# Fitting a minibinder to a LysR family regulator

Target, a LysR family transcriptional regulator from Dialister (possibly just one domain of it): MTLNQLEYFCAVCRYHSITRAAESLFVSQPTISASIRNLEKEFHLRLFTHGQNRITLTNDGSLFYKKGVCQEFCVNRFNKQHRIAA

Starting binder, 70 residues: SSPELFAALSKEIPERVEDGSVETEEGQRELVEMIERMVRENVKDEEEARQYINILKLVISILAEIKEKN

Structure prediction before any mutation:
């Protein structure tokens, strides 16, 4: 498990879209998809349902979101920007 | 980021989930202590190390909860 994998997961949650998450992170859609799949394989769990034209959280994915993992990434990104500006 | 740190975490955390260590407070504590040591050995900036450790602690808690439900 890497922090990049978790960051990509959080971006997909935030934007409800792999395309928009990829744009926000300046990476390709296949990079995000592969990263999330590797995270899911590592722990034998599924974070998103893939079907139709929508991406939605599973119960396990919802737990990652609700427990504040994504809030830690928002704080970390804000602190980095603040340190550069300061 | 250290590739060696990420490789070690990608091995140790899933092994502790699979063997059931994360289901006990002692097993979680031991895993948390191990990741704190590994992060601080590889991440020299204290604020970055602390934030990384906090994220990993949350992930361990989540995986423990998922394991308990299954």
């Amino acid at each position: 498990m890497t922090l990049n994998q978790l960051e990509y997961f959080c971006a997909v949650c935030r934007y409800h879209s792999i395309t928009r998450a990829a744009e926000s992170l300046f990476v390709s859609q296949p990079t995000i998809s592969a990263s999330i799949r590797n995270l899911e394989k590592e722990f034998h769990l599924r974070l998103f349902t893939h079907g139709q034209n929508r991406i939605t959280l599973t119960n396990d994915g919802s737990l990652f979101y609700k427990k504040g993992v994504c809030q830690e990434f928002c704080v970390n990104r804000f602190n980095k920007q603040h340190r550069i500006a300061a | 980021s250290s590739p060696e740190l990420f490789a070690a975490l990608s091995k140790e955390i899933p092994e502790r989930v699979e063997d059931g260590s994360v289901e006990t407070e002692e097993g979680q504590r031991e895993l948390v202590e191990m990741i704190e040591r590994m992060v601080r050995e590889n991440v020299k900036d204290e604020e970055e190390a602390r934030q990384y450790i906090n994220i990993l602690k949350l992930v361990i808690s989540i995986l423990a909860e998922i394991k308990e439900k299954n």

The site was a largely hydrophobic patch on the target that included M1, L3, F43, L63, F64, V69 and F73, with charged residues such as D60 and K67 alongside. The binder laid its third helix across this patch, while its N-terminal loop and first helix met the target's N-terminus, E42 and F43.

All structures and binding outcomes here were predicted by computer, and none was measured in an experiment. Each variant was built on the baseline, the best design up to that point, and compared with it.

## The periphery and the ends of helix 3

The first replacement, E26→A, removed a helix 2 glutamate that had no lasting contact with the target. The modelled interface was essentially unchanged. Alanine stayed clear of the target too, which probably made the lost charge irrelevant.

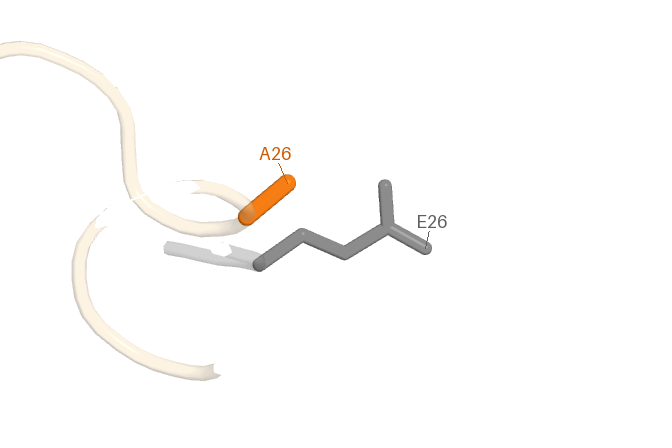
Binder E26→A, with no target residue near enough to draw; close-ups show old side chains in gray, new ones in orange and target residues in blue. Throughout, dashed lines are the polar contacts of just the one model drawn; only those that persist from model to model count as bonds in the text.

E47→S shortened a glutamate early in helix 3 that grazed the target's R83. The score was about level, so the baseline stayed. Serine made no persistent contact. Elsewhere, binder Q51 gained a hydrogen bond to the backbone of target E72, and binder I66 lost touch with target L63.

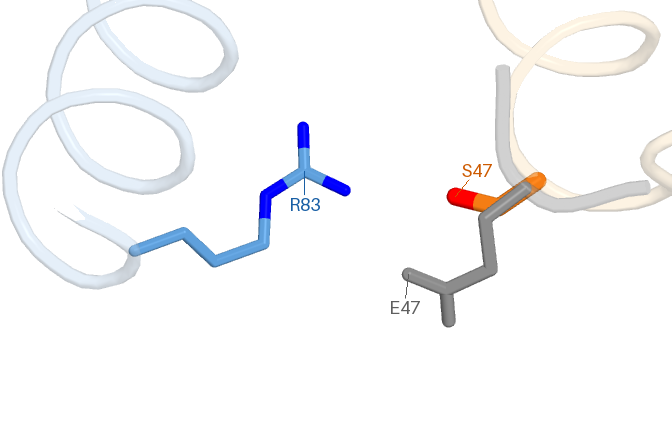
Binder E47→S beside target R83.

Near the other end of that helix, E65→V replaced a glutamate that lay against target L63 and formed a salt bridge with target K67. The modelled interface deteriorated, and the binder could no longer be placed reliably. Valine cannot pair with lysine and is less comfortable in a helix, and either could have contributed.

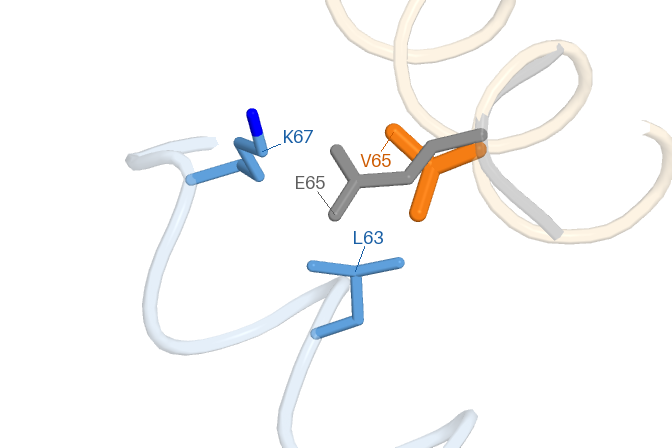
Binder E65→V laid onto the baseline pose, with target L63 and K67.

## The face of helix 3 and the N-terminal loop

The next variant combined E47→M, I55→W and V59→K. Binder E47 skimmed target R83, I55 sat among target L3, E72 and F73, and V59 touched target M1. It was far inferior by the score, with no dependable binding pose. A bulky ring and a new charge may both have suited this hydrophobic face poorly, though their effects could not be separated.

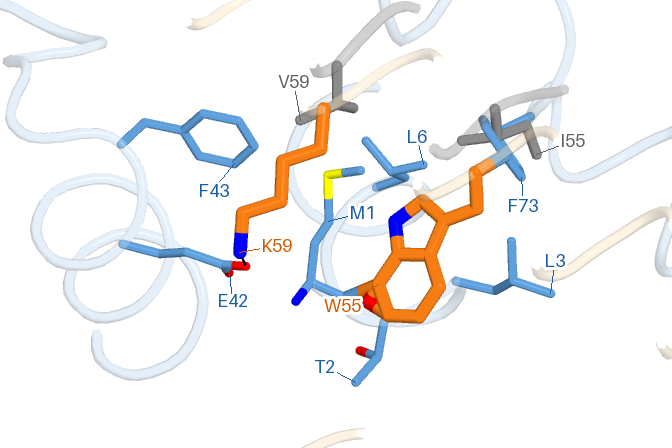
Binder I55→W and V59→K among target residues including M1, L3, F43 and F73.

D45→Q, L63→V and E65→V came together. The binder's D45 was a loop residue without a regular partner, its L63 rested on target F43, and its E65 paired with target K67. The modelled interface deteriorated sharply, leaving the pose uncertain. E65→V had already hurt alone and probably explained part of the loss. The share of the other two was unclear.

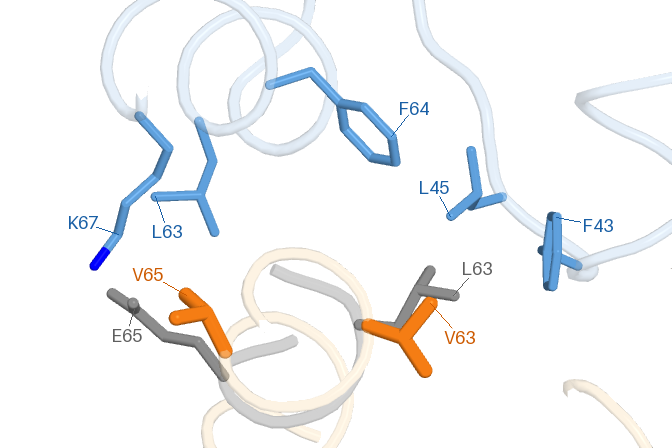
Binder L63→V and E65→V laid onto the baseline pose, near target F43, L63 and K67.

In the N-terminal loop, F6→L removed an aromatic ring that leaned on target T2. The score hardly moved, and the baseline was retained. Leucine did not hold on to the target, suggesting that the contact with T2 was worth little in this design.

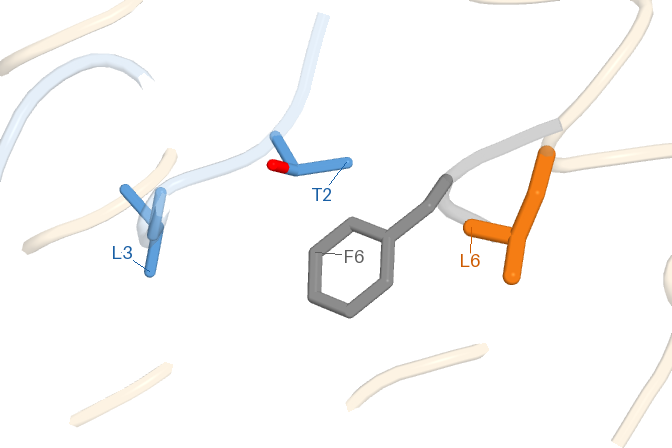
Binder F6→L near target T2 and L3.

I55→A, V59→L and I62→L changed successive turns of helix 3. Binder I55 touched target L3, E72 and F73, V59 met target M1, and I62 nestled against target L63, F64 and K67. This variant scored far below the baseline and had no trustworthy placement. Since all the new side chains were nonpolar, size and shape probably mattered: alanine could leave a cavity, and leucine branches farther from the backbone than valine or isoleucine.

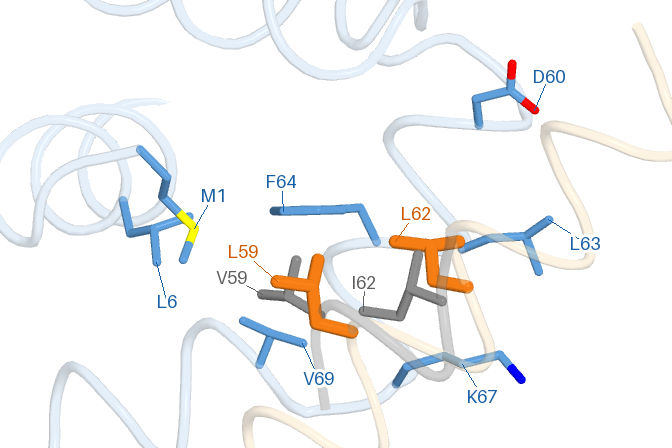
Binder V59→L and I62→L with target residues including M1, L63, F64 and K67.

Another variant joined S10→F and P14→H with I62→L. Binder S10 hydrogen-bonded to the backbone of target M1, P14 lay against target E42 and F43, and I62 contacted target L63, F64 and K67. The result was inferior by the score, and its pose was unresolved. Losing the serine hydroxyl or the compact proline may have hurt. I62→L had now appeared in two weaker variants, but without a test of its own it remained only a suspect.

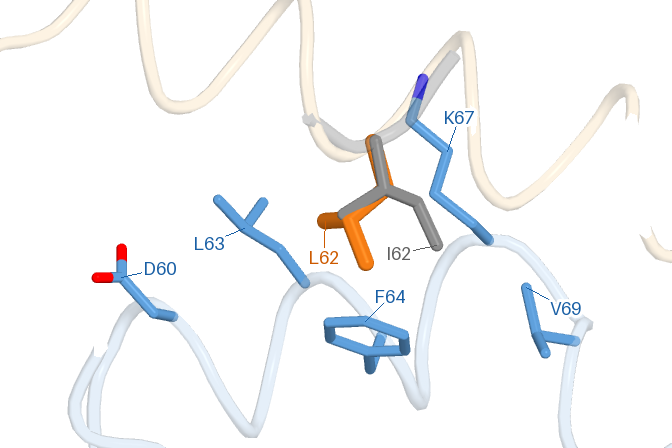
Binder I62→L beside target D60, L63, F64, K67 and V69.

L5→T put a small polar residue in the N-terminal loop, where leucine had no sustained target contact. The modelled interface improved greatly, and this variant became the baseline. Threonine did not engage the target either, but its neighbor F6 gained contacts with target L3 and L6, and binder S10 settled against target M1. Binder I55 lost its contact with target L3, and binder I66 its contact with target L63. The benefit was probably indirect, with threonine letting the loop sit differently against the target's N-terminus.

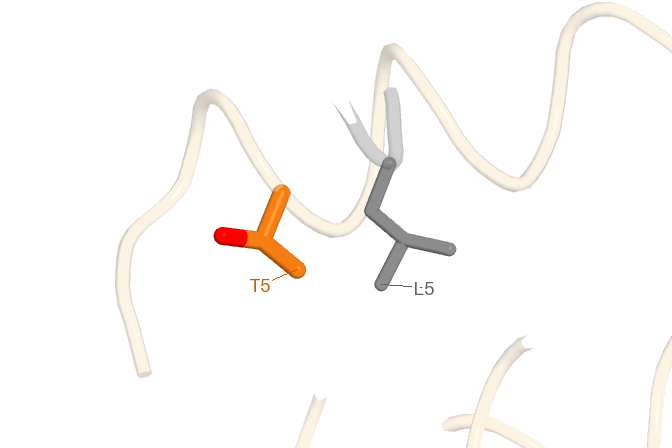
Binder L5→T, with the old binder laid onto the new pose and no target residue close enough to draw.

## Helix 3 from end to end

In the baseline carrying T5, binder E47 hydrogen-bonded to target N79, and E47→L removed that polar group. The variant scored about the same and was not kept. Leucine only brushed target R83. Binder I13 also lost contact with target F43, binder L58 with target E72, and binder E18 lost a hydrogen bond to target H44. The contacts did not explain why these losses cost so little.

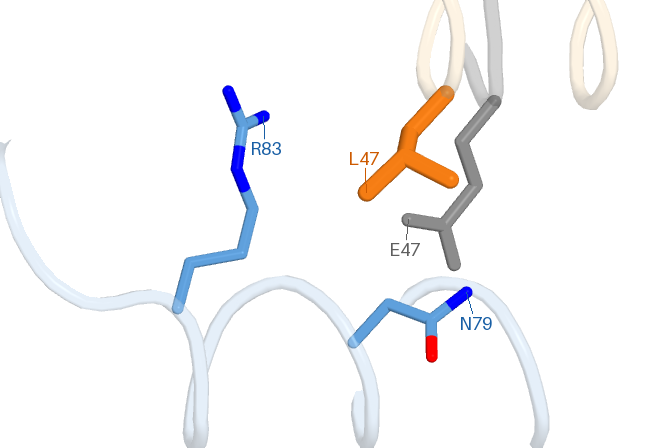
Binder E47→L near target N79 and R83.

I66→K placed a positive charge where isoleucine lay against target D60. The modelled interface deteriorated severely, and no reliable pose emerged. Although lysine could in principle pair with aspartate, this position also lay near target L45, L63 and F64, so it probably needed a nonpolar side chain more than a complementary charge.

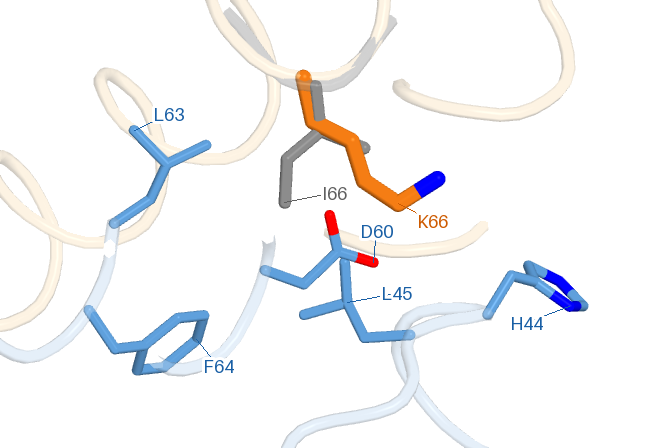
Binder I66→K with target H44, L45, D60, L63 and F64.

E47→T offered a shorter polar residue in place of the glutamate bonded to target N79. The score was comparable, and the baseline stood. Threonine made only glancing contact with N79. With serine, leucine and threonine all neutral here, the glutamate's contacts appeared dispensable.

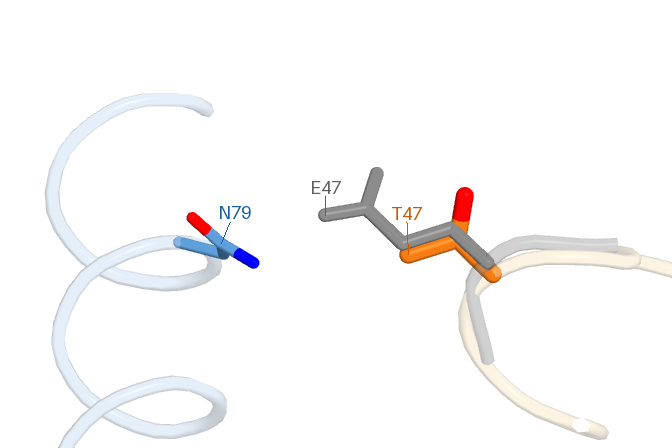
Binder E47→T beside target N79.

V59→E, I62→T and I66→D were applied together. Binder V59 touched target M1, I62 met target L63, F64 and K67, and I66 adjoined target D60. The variant was much inferior by the score and could not be positioned with confidence. Polar groups on this face would have to shed water with few partners to compensate, and the new aspartate may also have repelled target D60.

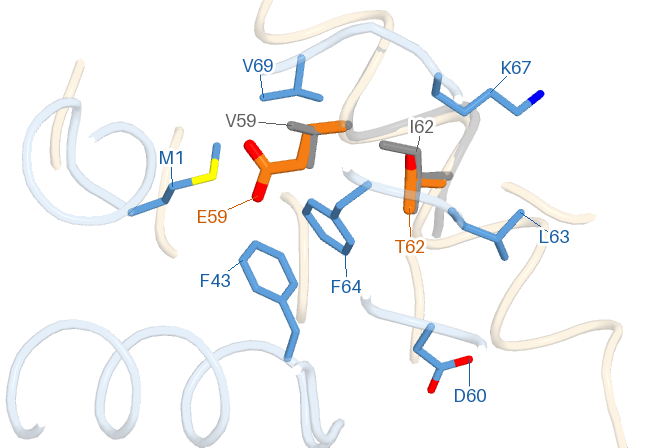
Binder V59→E and I62→T laid onto the baseline pose, with target residues including M1, F43, L63 and F64.

## Around the target's N-terminus and F43

The next combination was K11→L, E46→P and L63→V. The binder's K11, in the N-terminal loop, and E46, at the start of helix 3, had no stable target contacts, while its L63 touched target F43. The modelled interface improved, and all three replacements joined T5 in the baseline.

Binder V63 kept the F43 contact, and P46 stayed off the target. Binder L11 formed a backbone-to-backbone hydrogen bond with target M1, and binder A7 bonded likewise with target L3 and N4. Binder I13 gained contact with target M1, while binder F6 let go of target M1, T2 and L6. The loop's new backbone pairing may have driven the gain, and proline often suits the start of a helix, but no single replacement could be credited. L63→V, previously part of a much weaker variant, was at least tolerated here.

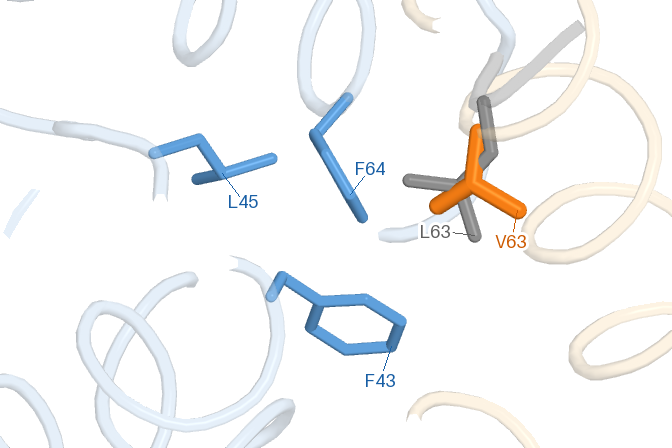
Binder L63→V with target F43, L45 and F64.

P3→D, E18→R and M34→R followed. Binder P3 in the loop and M34 in helix 2 lacked consistent contacts, and E18 in helix 1 only grazed target H44. This variant was inferior by the score. Binder D3 hydrogen-bonded to the backbone of target L3, R18 brushed target E42, and R34 found no partner. However, the backbone bonds of binder A7 and L11 disappeared, and binder F6 returned to target M1, T2 and L6. The new bond apparently did not make up for the lost pairing.

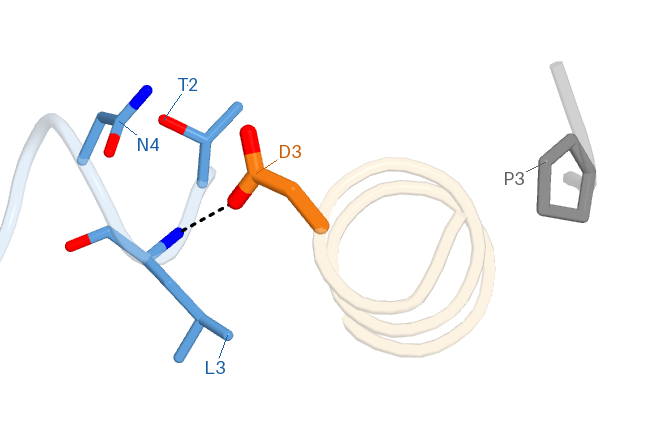
Binder P3→D near target T2, L3 and N4, with the old binder laid onto the new pose.

V59→D changed a valine that by now sat against target L6 and F64. The modelled interface deteriorated heavily, with no credible pose remaining. Burying a carboxylate among those nonpolar side chains was the likely cost. Earlier variants with lysine or glutamate here fit that reading, although they carried other replacements.

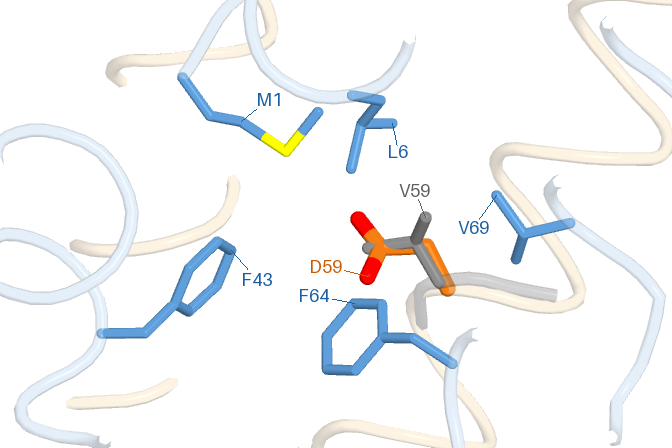
Binder V59→D laid onto the baseline pose, among target M1, L6, F43, F64 and V69.

E18→R was also tried with R29→Q and K44→S. Binder E18 lightly touched target H44, whereas R29 in helix 2 and K44 in a loop had no enduring contacts. The score fell below the baseline's. None of the new side chains engaged the target, yet binder A7 and L11 again lost their backbone bonds, and binder F6 again moved onto target M1, T2 and L6. The shared E18→R may have unsettled the loop in both variants, but it was never tested alone.

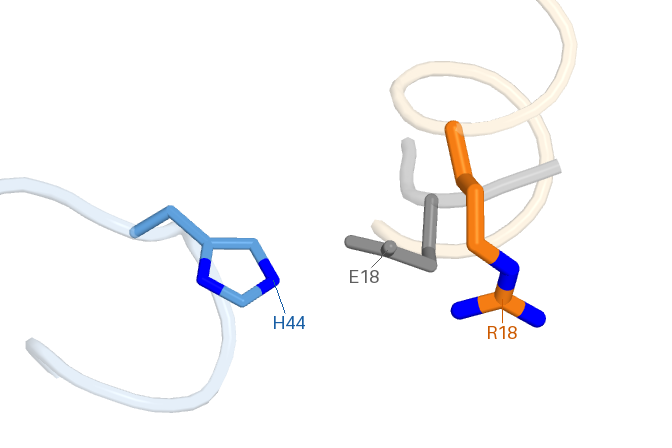
Binder E18→R beside target H44.

## The complete interface

The best design carried L5→T, K11→L, E46→P and L63→V. It was far superior to the start by the score, and its interface was predicted with confidence.

Final binder: SSPETFAALSLEIPERVEDGSVETEEGQRELVEMIERMVRENVKDPEEARQYINILKLVISIVAEIKEKN

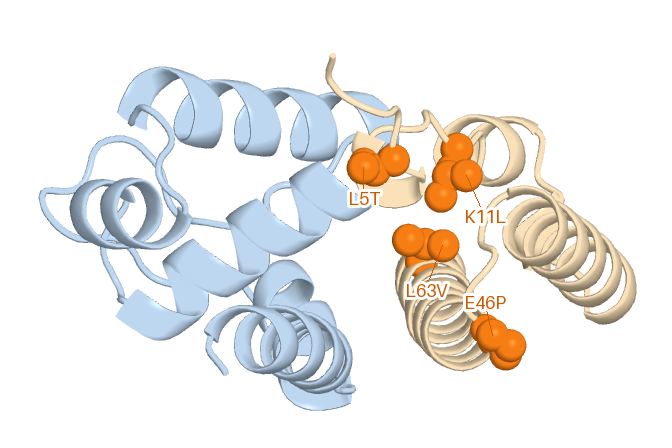
The final complex, with the target in pale blue, the binder in pale orange and the side chains that differ from the start as orange spheres.

The predictions favored a closely fitted hydrophobic face on helix 3: binder I55 against target L3 and F73, V59 against L6 and F64, I62 against L63 and F64, and I66 against D60 and L63. Binder I13, P14, V17 and V63 added nonpolar cover for target F43, and glutamate at binder position 65 supplied a salt bridge to target K67.

They also favored threonine over leucine at binder position 5, and a loop whose A7 and L11 backbones could pair with target M1, L3 and N4. Binder positions 26 and 47 tolerated the single replacements tried.

The clearest things to avoid were aspartate at binder position 59, lysine at 66 and valine at 65. Evidence from combined replacements also argued, less firmly, against reshaping binder positions 55 and 62 or placing arginine at 18.